Target, a polyketide cyclase from Pseudooceanicola (possibly one domain of it): MGGFADTFVTRVPGQVPLSDYVAAFYTSPVFKAERLILRLAGHPSTDDDAIAVAQGTKDRFAIWRDPIRTQTELLMQEASGATASWFMVEPGSEETTLYFGSHVRPRADGSGMPFLFKVLAGFHNVYSHALLSAAARRLRAM

Starting binder, a nanobody: QVQLVESGGGLVQAEGSLRLSCLVSGDISSNYVIGWYRQAPGKQREFVARIEPGGSTVYADSVRGRFTISKDNSKKTLYLQMGSLQPEDTAVYYCRLLDYLSYWGQGTQVTVSS

In silico complex, binder last:
Amino acid sequence: MGGFADTFVTRVPGQVPLSDYVAAFYTSPVFKAERLILRLAGHPSTDDDAIAVAQGTKDRFAIWRDPIRTQTELLMQEASGATASWFMVEPGSEETTLYFGSHVRPRADGSGMPFLFKVLAGFHNVYSHALLSAAARRLRAM
Amino acid sequence: QVQLVESGGGLVQAEGSLRLSCLVSGDISSNYVIGWYRQAPGKQREFVARIEPGGSTVYADSVRGRFTISKDNSKKTLYLQMGSLQPEDTAVYYCRLLDYLSYWGQGTQVTVSS
Repeated sequence: MGGFADTFVTRVPGQVPLSDYVAAFYTSPVFKAERLILRLAGHPSTDDDAIAVAQGTKDRFAIWRDPIRTQTELLMQEASGATASWFMVEPGSEETTLYFGSHVRPRADGSGMPFLFKVLAGFHNVYSHALLSAAARRLRAM
Repeated sequence: QVQLVESGGGLVQAEGSLRLSCLVSGDISSNYVIGWYRQAPGKQREFVARIEPGGSTVYADSVRGRFTISKDNSKKTLYLQMGSLQPEDTAVYYCRLLDYLSYWGQGTQVTVSS
């Protein structure tokens, strides 16, 4: 198994189902910047595609595929197999805890220079916080 | 691979105290969430307490003020100090690393008699 799996957490008021969280995440302005880059690279997607995946009526959009889903968790894999995105909701009495996890697999050739791994992990951390914050902001505006 | 091994469960009288331990082995990231869940007979597993990145602690309403979660990084051990125990706290208690692999321990039984 190697690589790393970071988990990020925040809270929003109210009872938020998994589908609403994932939809907000995939349609957030931060994630839409990534979707624009992917569109220019030949992998377009629409908000309707993202919402359908969030609702479980579609099994892929852009480069994301192969969902593994429960009532509260969703794992989406990136098409190259290099990363995976994990989502979980945990409702409480007055708020819902939102989890976002990112798993990075090491390359099969074993090229894992410790310094480069730390730099990528740091950038990934900032981006992951921005993604989760943008999703939470969208959910609060609903 | 990560392994989680719980210990410290047992039989205790109401209003008593118990400390659970969870030994963590294997490689984990520096940005993780770890916590305790419990499952009473005939009920679904429920959240008890967790430690978030940066050290913040969060508790279920039913245990706030009575339970304290902590960790000792040098011993790679997560703790749950349970006080003012009541019969409704009777359950199997599980340690969990919250990530996509959903690592769970085997559980430790806590039984609170009246």

The site lies mainly on the target's β-strands. Binder CDR1 runs along target A5 to T7, while CDR2 pairs charges with target R11 and E90. CDR3 meets target E73 and a largely nonpolar patch around target L75, W86, M88 and Y99. Residues are numbered sequentially along each chain, not by an antibody scheme. All structures and binding effects are computed, not measured, and may be mistaken.

## Candidate 1

The edits are V33->A/V58->I/S102->D. Binder V33 rests against target T7, while V58 and S102 only graze target R11 and E73, respectively. The combination is predicted to be very harmful, and the starting design remains the parent sequence. No reliable pose emerges. Alanine may remove useful packing, but the three effects cannot be separated.

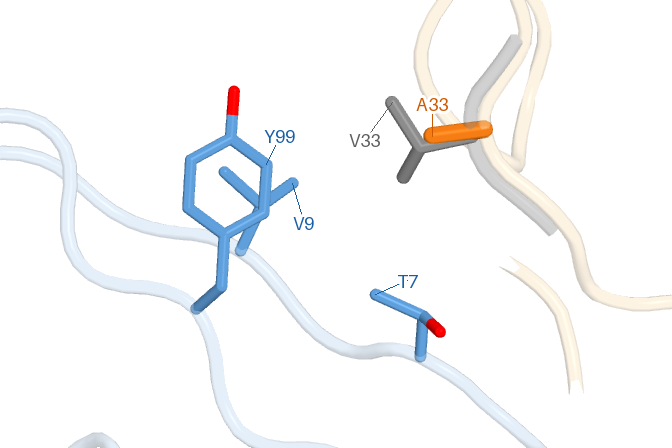
V33->A overlaid on the parent's pose near target T7, V9 and Y99, with the old side chain gray, the new one orange and target residues blue. Here and below, any dashes link polar atoms that lie close in one sampled model; a bond that most other predictions lack is treated as absent in the text.

## Candidate 2

R96->K changes a CDR3 arginine that forms a salt bridge with target E73 and touches target M88. By the model, this candidate is far less likely to bind, and its placement is uncertain. Lysine keeps the charge, so arginine's reach or its broader hydrogen-bonding group may matter.

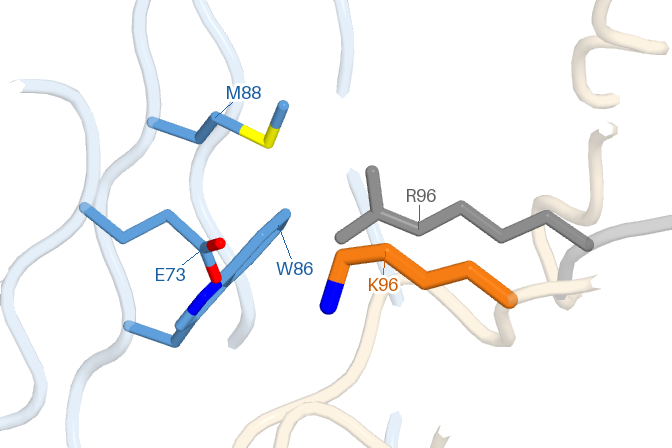
R96->K beside target E73, W86 and M88.

## Candidate 3

L98->E/Y100->R puts two charges into CDR3. Binder L98 contacts target Y99 and hydrogen-bonds through its backbone to target T7. Binder Y100 lies against target A5, L75, W86 and H103, hydrogen-bonding to the last. The pair is predicted to be strongly harmful. There is no dependable pose, but burying charges on this patch is plausibly costly.

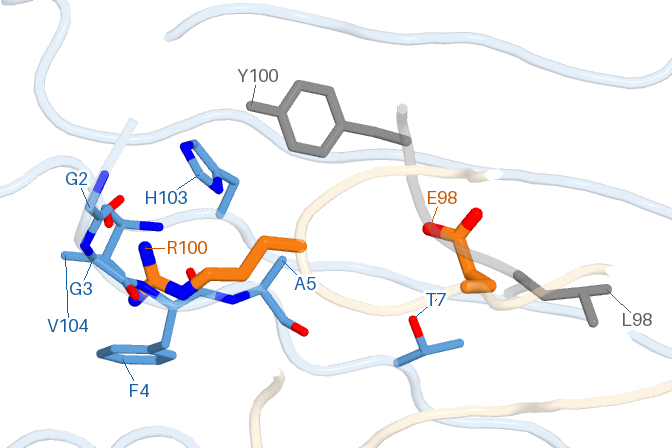
L98->E/Y100->R overlaid on the parent's pose near target F4, A5, T7 and H103.

## Candidate 4

In Y32->K/D99->S, the CDR1 tyrosine has no stable target contact, and the CDR3 aspartate only brushes target T7 and W86. The candidate is more likely to bind, by the model, and becomes the parent sequence.

Binder K32 forms a salt bridge with target D6 and a hydrogen bond to the target A5 backbone. Binder S29 and N31 each give up a hydrogen bond to the target backbone, and S99 remains in light contact. The new charge pair is a likely contributor, though removing the aspartate may also help.

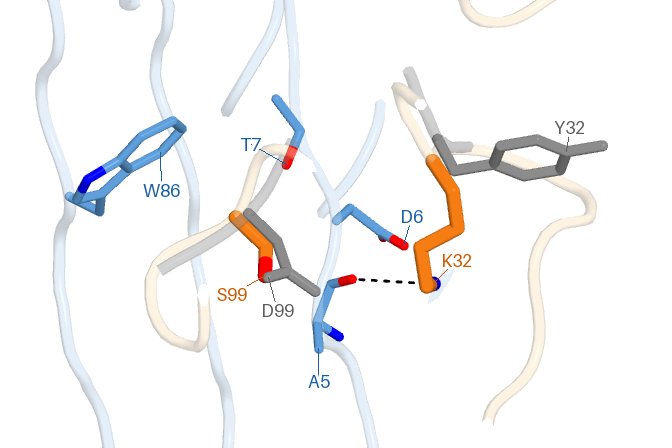
Y32->K/D99->S with target A5, D6, T7 and W86.

## Candidate 5

P53->T/L98->M replaces a CDR2 proline that skims target T7 and the leucine that meets target T7 and Y99. The edits are predicted to be harmless but bring no gain, so neither is kept. Binder T53 adds a hydrogen bond to the target T7 backbone, and M98 reproduces leucine's contacts, suggesting that either nonpolar side chain fits.

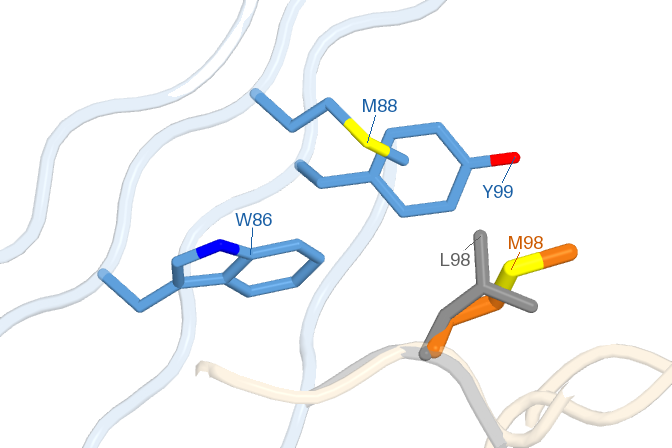
L98->M beside target W86, M88 and Y99.

## Candidate 6

K32->R/Y100->F alters the lysine bonded to target A5 and D6, and the tyrosine against target L75, W86 and H103. By the model, binding becomes less likely.

Binder R32 keeps the bond to target A5 but lacks the salt bridge. F100, having no hydroxyl, loses the hydrogen bond to target H103, along with contact to target W86. Either polar loss could outweigh the new packing of binder L101 against target I68, E73 and L75.

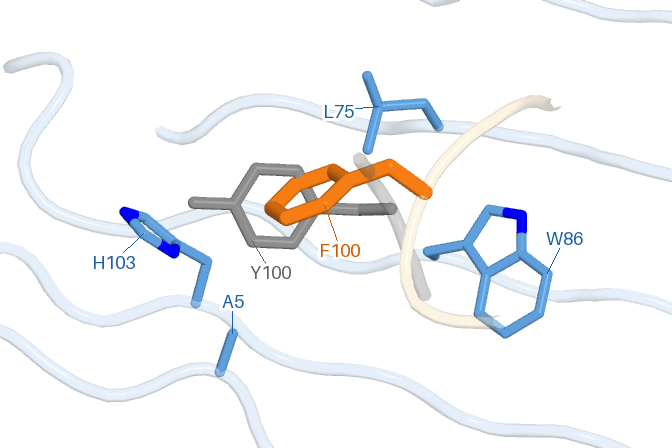
Y100->F among target A5, L75, W86 and H103.

## Candidate 7

Next comes N31->D/E52->Q. Binder N31 touches target D6 and pairs backbones with target T7, while binder E52 contacts target V9 and forms a salt bridge with target R11. The predicted effect is very harmful, and no clear pose results. Charge offers a possible reason: one edit places an acid beside target D6, and the other neutralizes the partner of target R11.

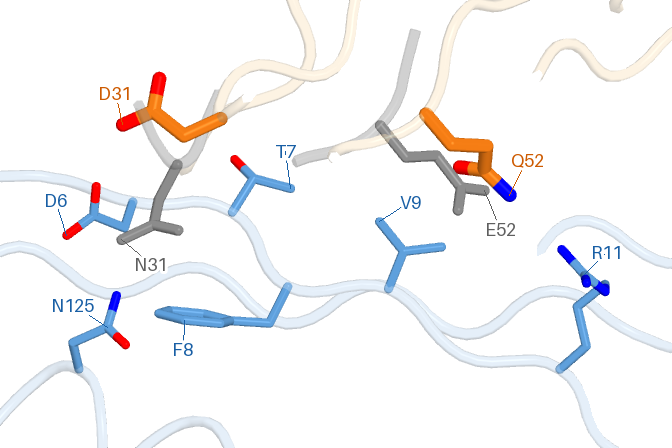
N31->D/E52->Q with target D6, T7, V9 and R11.

## Candidate 8

R50->Y/Y100->E edits CDR2 and CDR3. Binder R50 forms a salt bridge with target E90 and a hydrogen bond with target Y99, although it sits near the like-charged target R11. Binder Y100 contacts target L75, W86 and H103. This candidate is much less likely to bind, by the model, and cannot be placed reliably. Any relief of repulsion is probably outweighed by losing the salt bridge, the ring at position 100, or both.

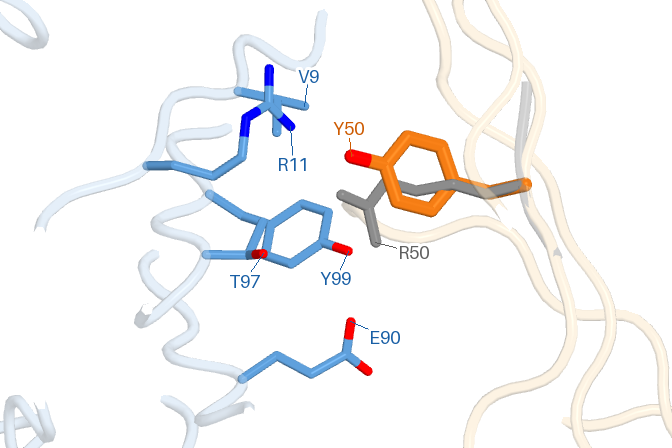
R50->Y overlaid on the parent's pose near target R11, E90 and Y99.

## Candidate 9

S102->M replaces a CDR3 serine with no persistent target contact. It is predicted to be helpful and joins the parent sequence. Binder M102 reaches target I68, E73, L75 and W86, while binder Y100 lets go of target L75. This edit stands alone, so the gain belongs to it, probably because the long nonpolar chain covers surface that serine cannot reach.

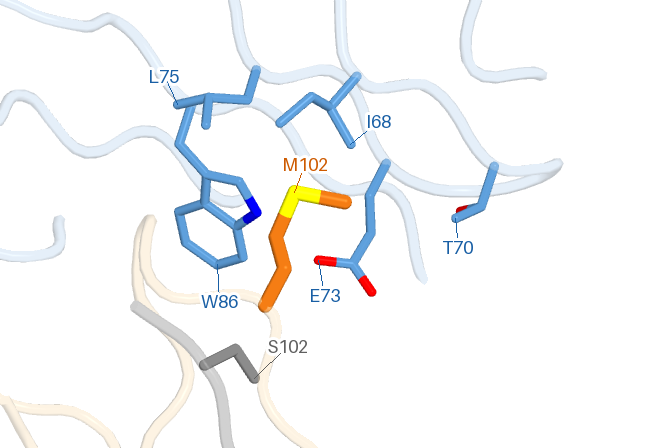
S102->M among target I68, T70, E73, L75 and W86.

## Candidate 10

N31->Y enlarges a CDR1 residue that now hydrogen-bonds to target D6 as well as the target T7 backbone. By the model, the candidate is about as likely to bind, and the parent sequence stays. Binder Y31 makes no lasting contact, while V33 gains one with target V9. Asparagine's contacts here appear dispensable, or readily offset.

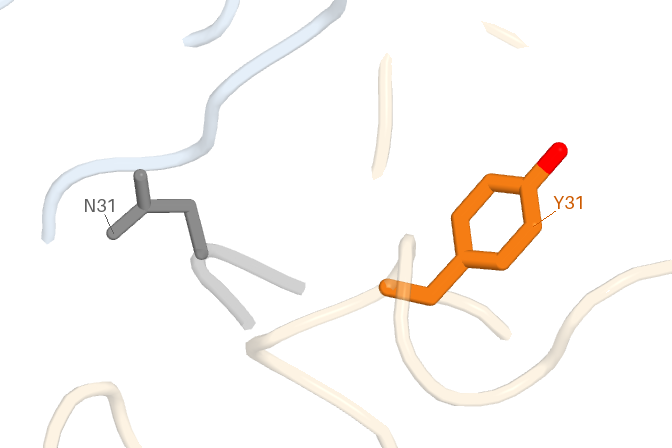
N31->Y with the old binder overlaid on the new pose and no target residue close enough to draw.

## Candidate 11

L98->E/S99->D introduces neighboring acids. Binder L98 contacts target T7, M88 and Y99, and S99 lightly meets target T7 and W86. Together the edits are predicted to be severely harmful, leaving no trustworthy pose. The starting design accommodates D99, so suspicion falls on glutamate in a nonpolar setting, perhaps aggravated by the adjacent charge.

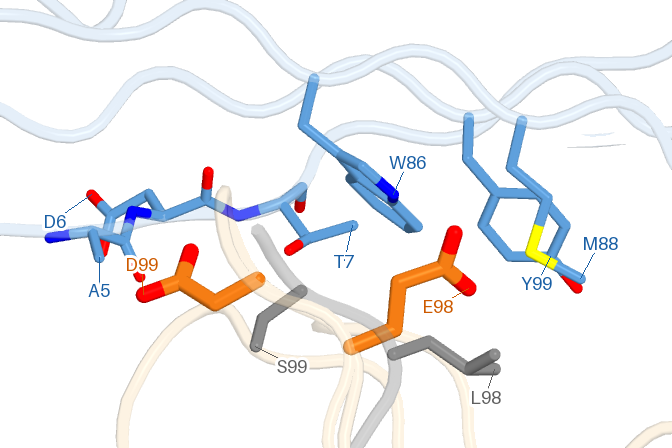
L98->E/S99->D overlaid on the parent's pose near target T7, W86, M88 and Y99.

## Candidate 12

N31->D/L98->E changes the asparagine beside target D6 and T7 and the leucine against target M88 and Y99. Binding is far less likely, by the model, and the pose is unresolved. Every candidate carrying E98 fares badly, consistent with a penalty for buried charge. That edit never appears alone, however, and binder D31 may also repel target D6.

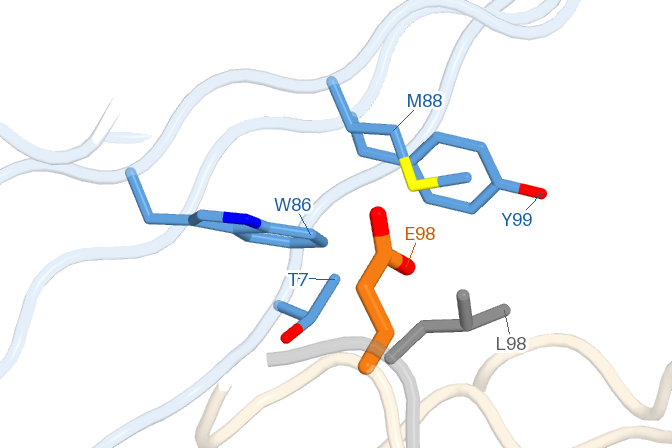
L98->E overlaid on the parent's pose beside target T7, W86, M88 and Y99.

## Candidate 13

The edits are S30->G/L98->M/S99->G. Binder S30 has no consistent contact, L98 meets target T7, M88 and Y99, and S99 grazes target T7 and W86. The set is predicted to be helpful, and all three enter the parent sequence.

Binder M98 keeps leucine's contacts and adds target W86, which binder Y100 releases. The glycines add no contacts, but binder N31 now touches target F8 and hydrogen-bonds to target N125 on a helix. Since M98 gives no gain alongside T53 in candidate 5, glycine's flexibility may be helping the loops settle. No single edit can be credited.

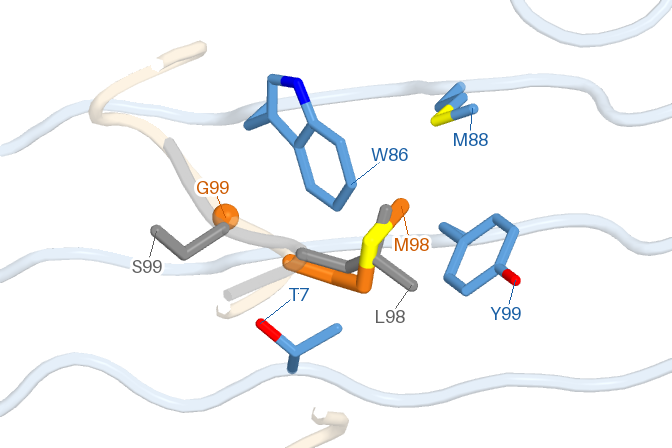
L98->M/S99->G with target T7, W86, M88 and Y99.

## Candidate 14

V33->A/R96->K/Y100->H alters the binder's packing against target T7, its salt bridge to target E73, and its contacts with target A5 and H103, respectively. The combination is predicted to be very harmful.

Binder A33 and H100 hardly reach their partners. Binder N31 loses target F8 and N125, and K32 loses its salt bridge to target D6. K96 still pairs with target E73 and also touches target M88, so lysine can make that bridge. The smaller side chains at 33 and 100 may loosen the interface, although R96->K is already unfavorable alone.

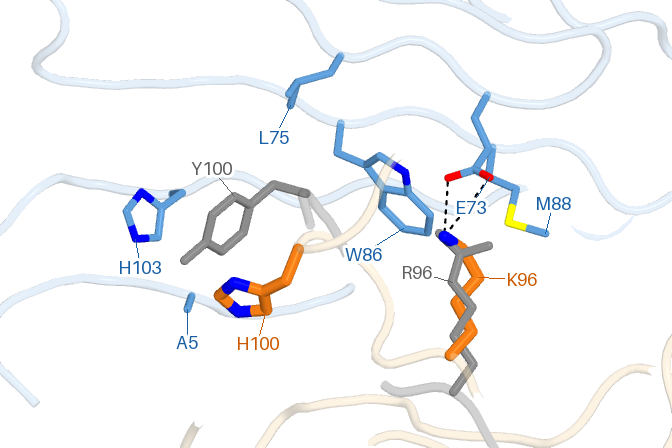
R96->K/Y100->H with target A5, E73, M88 and H103.

## Candidate 15

N31->L/K32->T/V33->L rewrites part of CDR1. Binder N31 contacts target D6, T7, F8 and N125, K32 bonds to target A5 and D6, and V33 rests on target T7. By the model, the result is much less likely to bind.

Binder L31 disengages and T32 only brushes target T7, while L33 spreads across target T7, W86 and Y99. CDR2 gains some contact, but framework Y37 and F47 lose their packing against target E90, and M98 loses its backbone bond to target T7. The added packing apparently cannot replace the polar network.

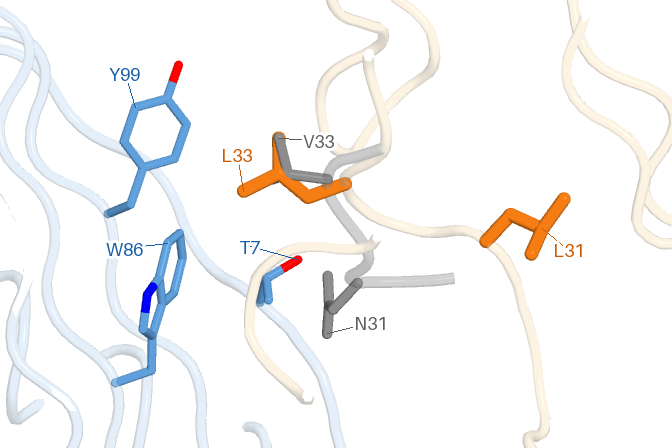
N31->L/V33->L near target T7, W86 and Y99, with the old binder overlaid on the new pose.

## Candidate 16

P53->K replaces a CDR2 proline in slight contact with target T7 and V9. The edit is predicted to be harmful. Binder K53 finds no stable partner and N31 loses target F8, although R50 gains packing with target Y99 and G99 a backbone bond to target W86. These mixed changes do not clearly explain the result.

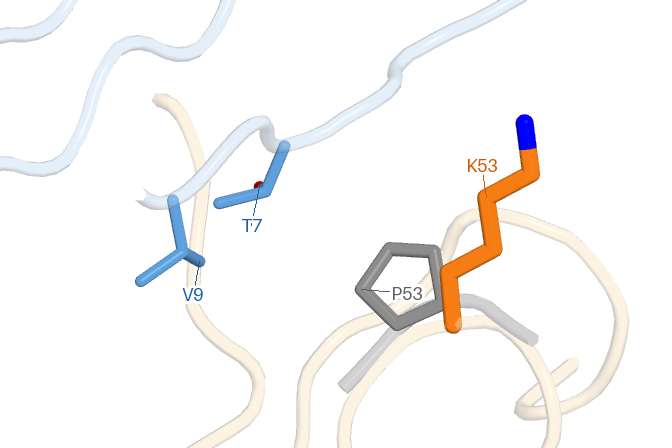
P53->K near target T7 and V9.

## The resulting design

Candidate 13 is the best overall, carrying S30->G/Y32->K/L98->M/D99->G/S102->M relative to the start. By the model, it is far more likely to bind than the starting nanobody, and its interface is predicted with confidence.

Final sequence: QVQLVESGGGLVQAEGSLRLSCLVSGDISGNKVIGWYRQAPGKQREFVARIEPGGSTVYADSVRGRFTISKDNSKKTLYLQMGSLQPEDTAVYYCRLMGYLMYWGQGTQVTVSS

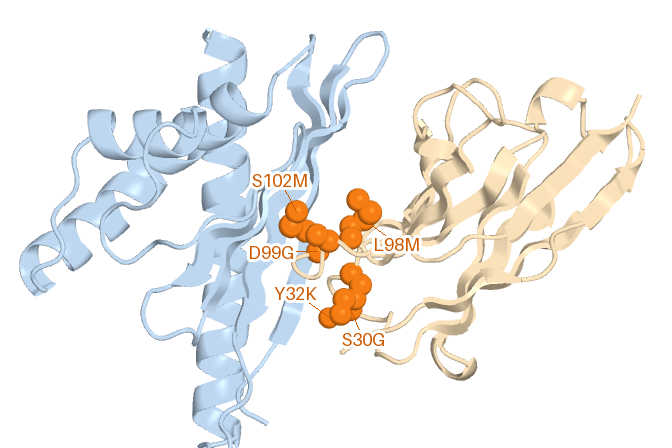
The whole final complex, with the target pale blue, the binder pale orange and side chains that differ from the start as orange spheres.

## What the target wants

The predictions favor complementary charges around a nonpolar patch. Binder K32, R50, E52 and R96 pair with target D6, E90, R11 and E73, respectively, and framework Y37 and F47 also contact target E90. Binder N31 and M98 make backbone hydrogen bonds to target T7, with V33 packed alongside.

Over the patch, the predictions favor leucine or methionine at binder position 98, methionine at 102, and a tyrosine at 100 that can hydrogen-bond to target H103. Small, uncharged residues suit binder position 99, and position 31 tolerates tyrosine.

They disfavor lysine at binder positions 53 and 96. On the less certain evidence of combined edits, they also disfavor acids at 31 or 98, resizing V33, replacing Y100, and removing the charges at 32, 50 or 52.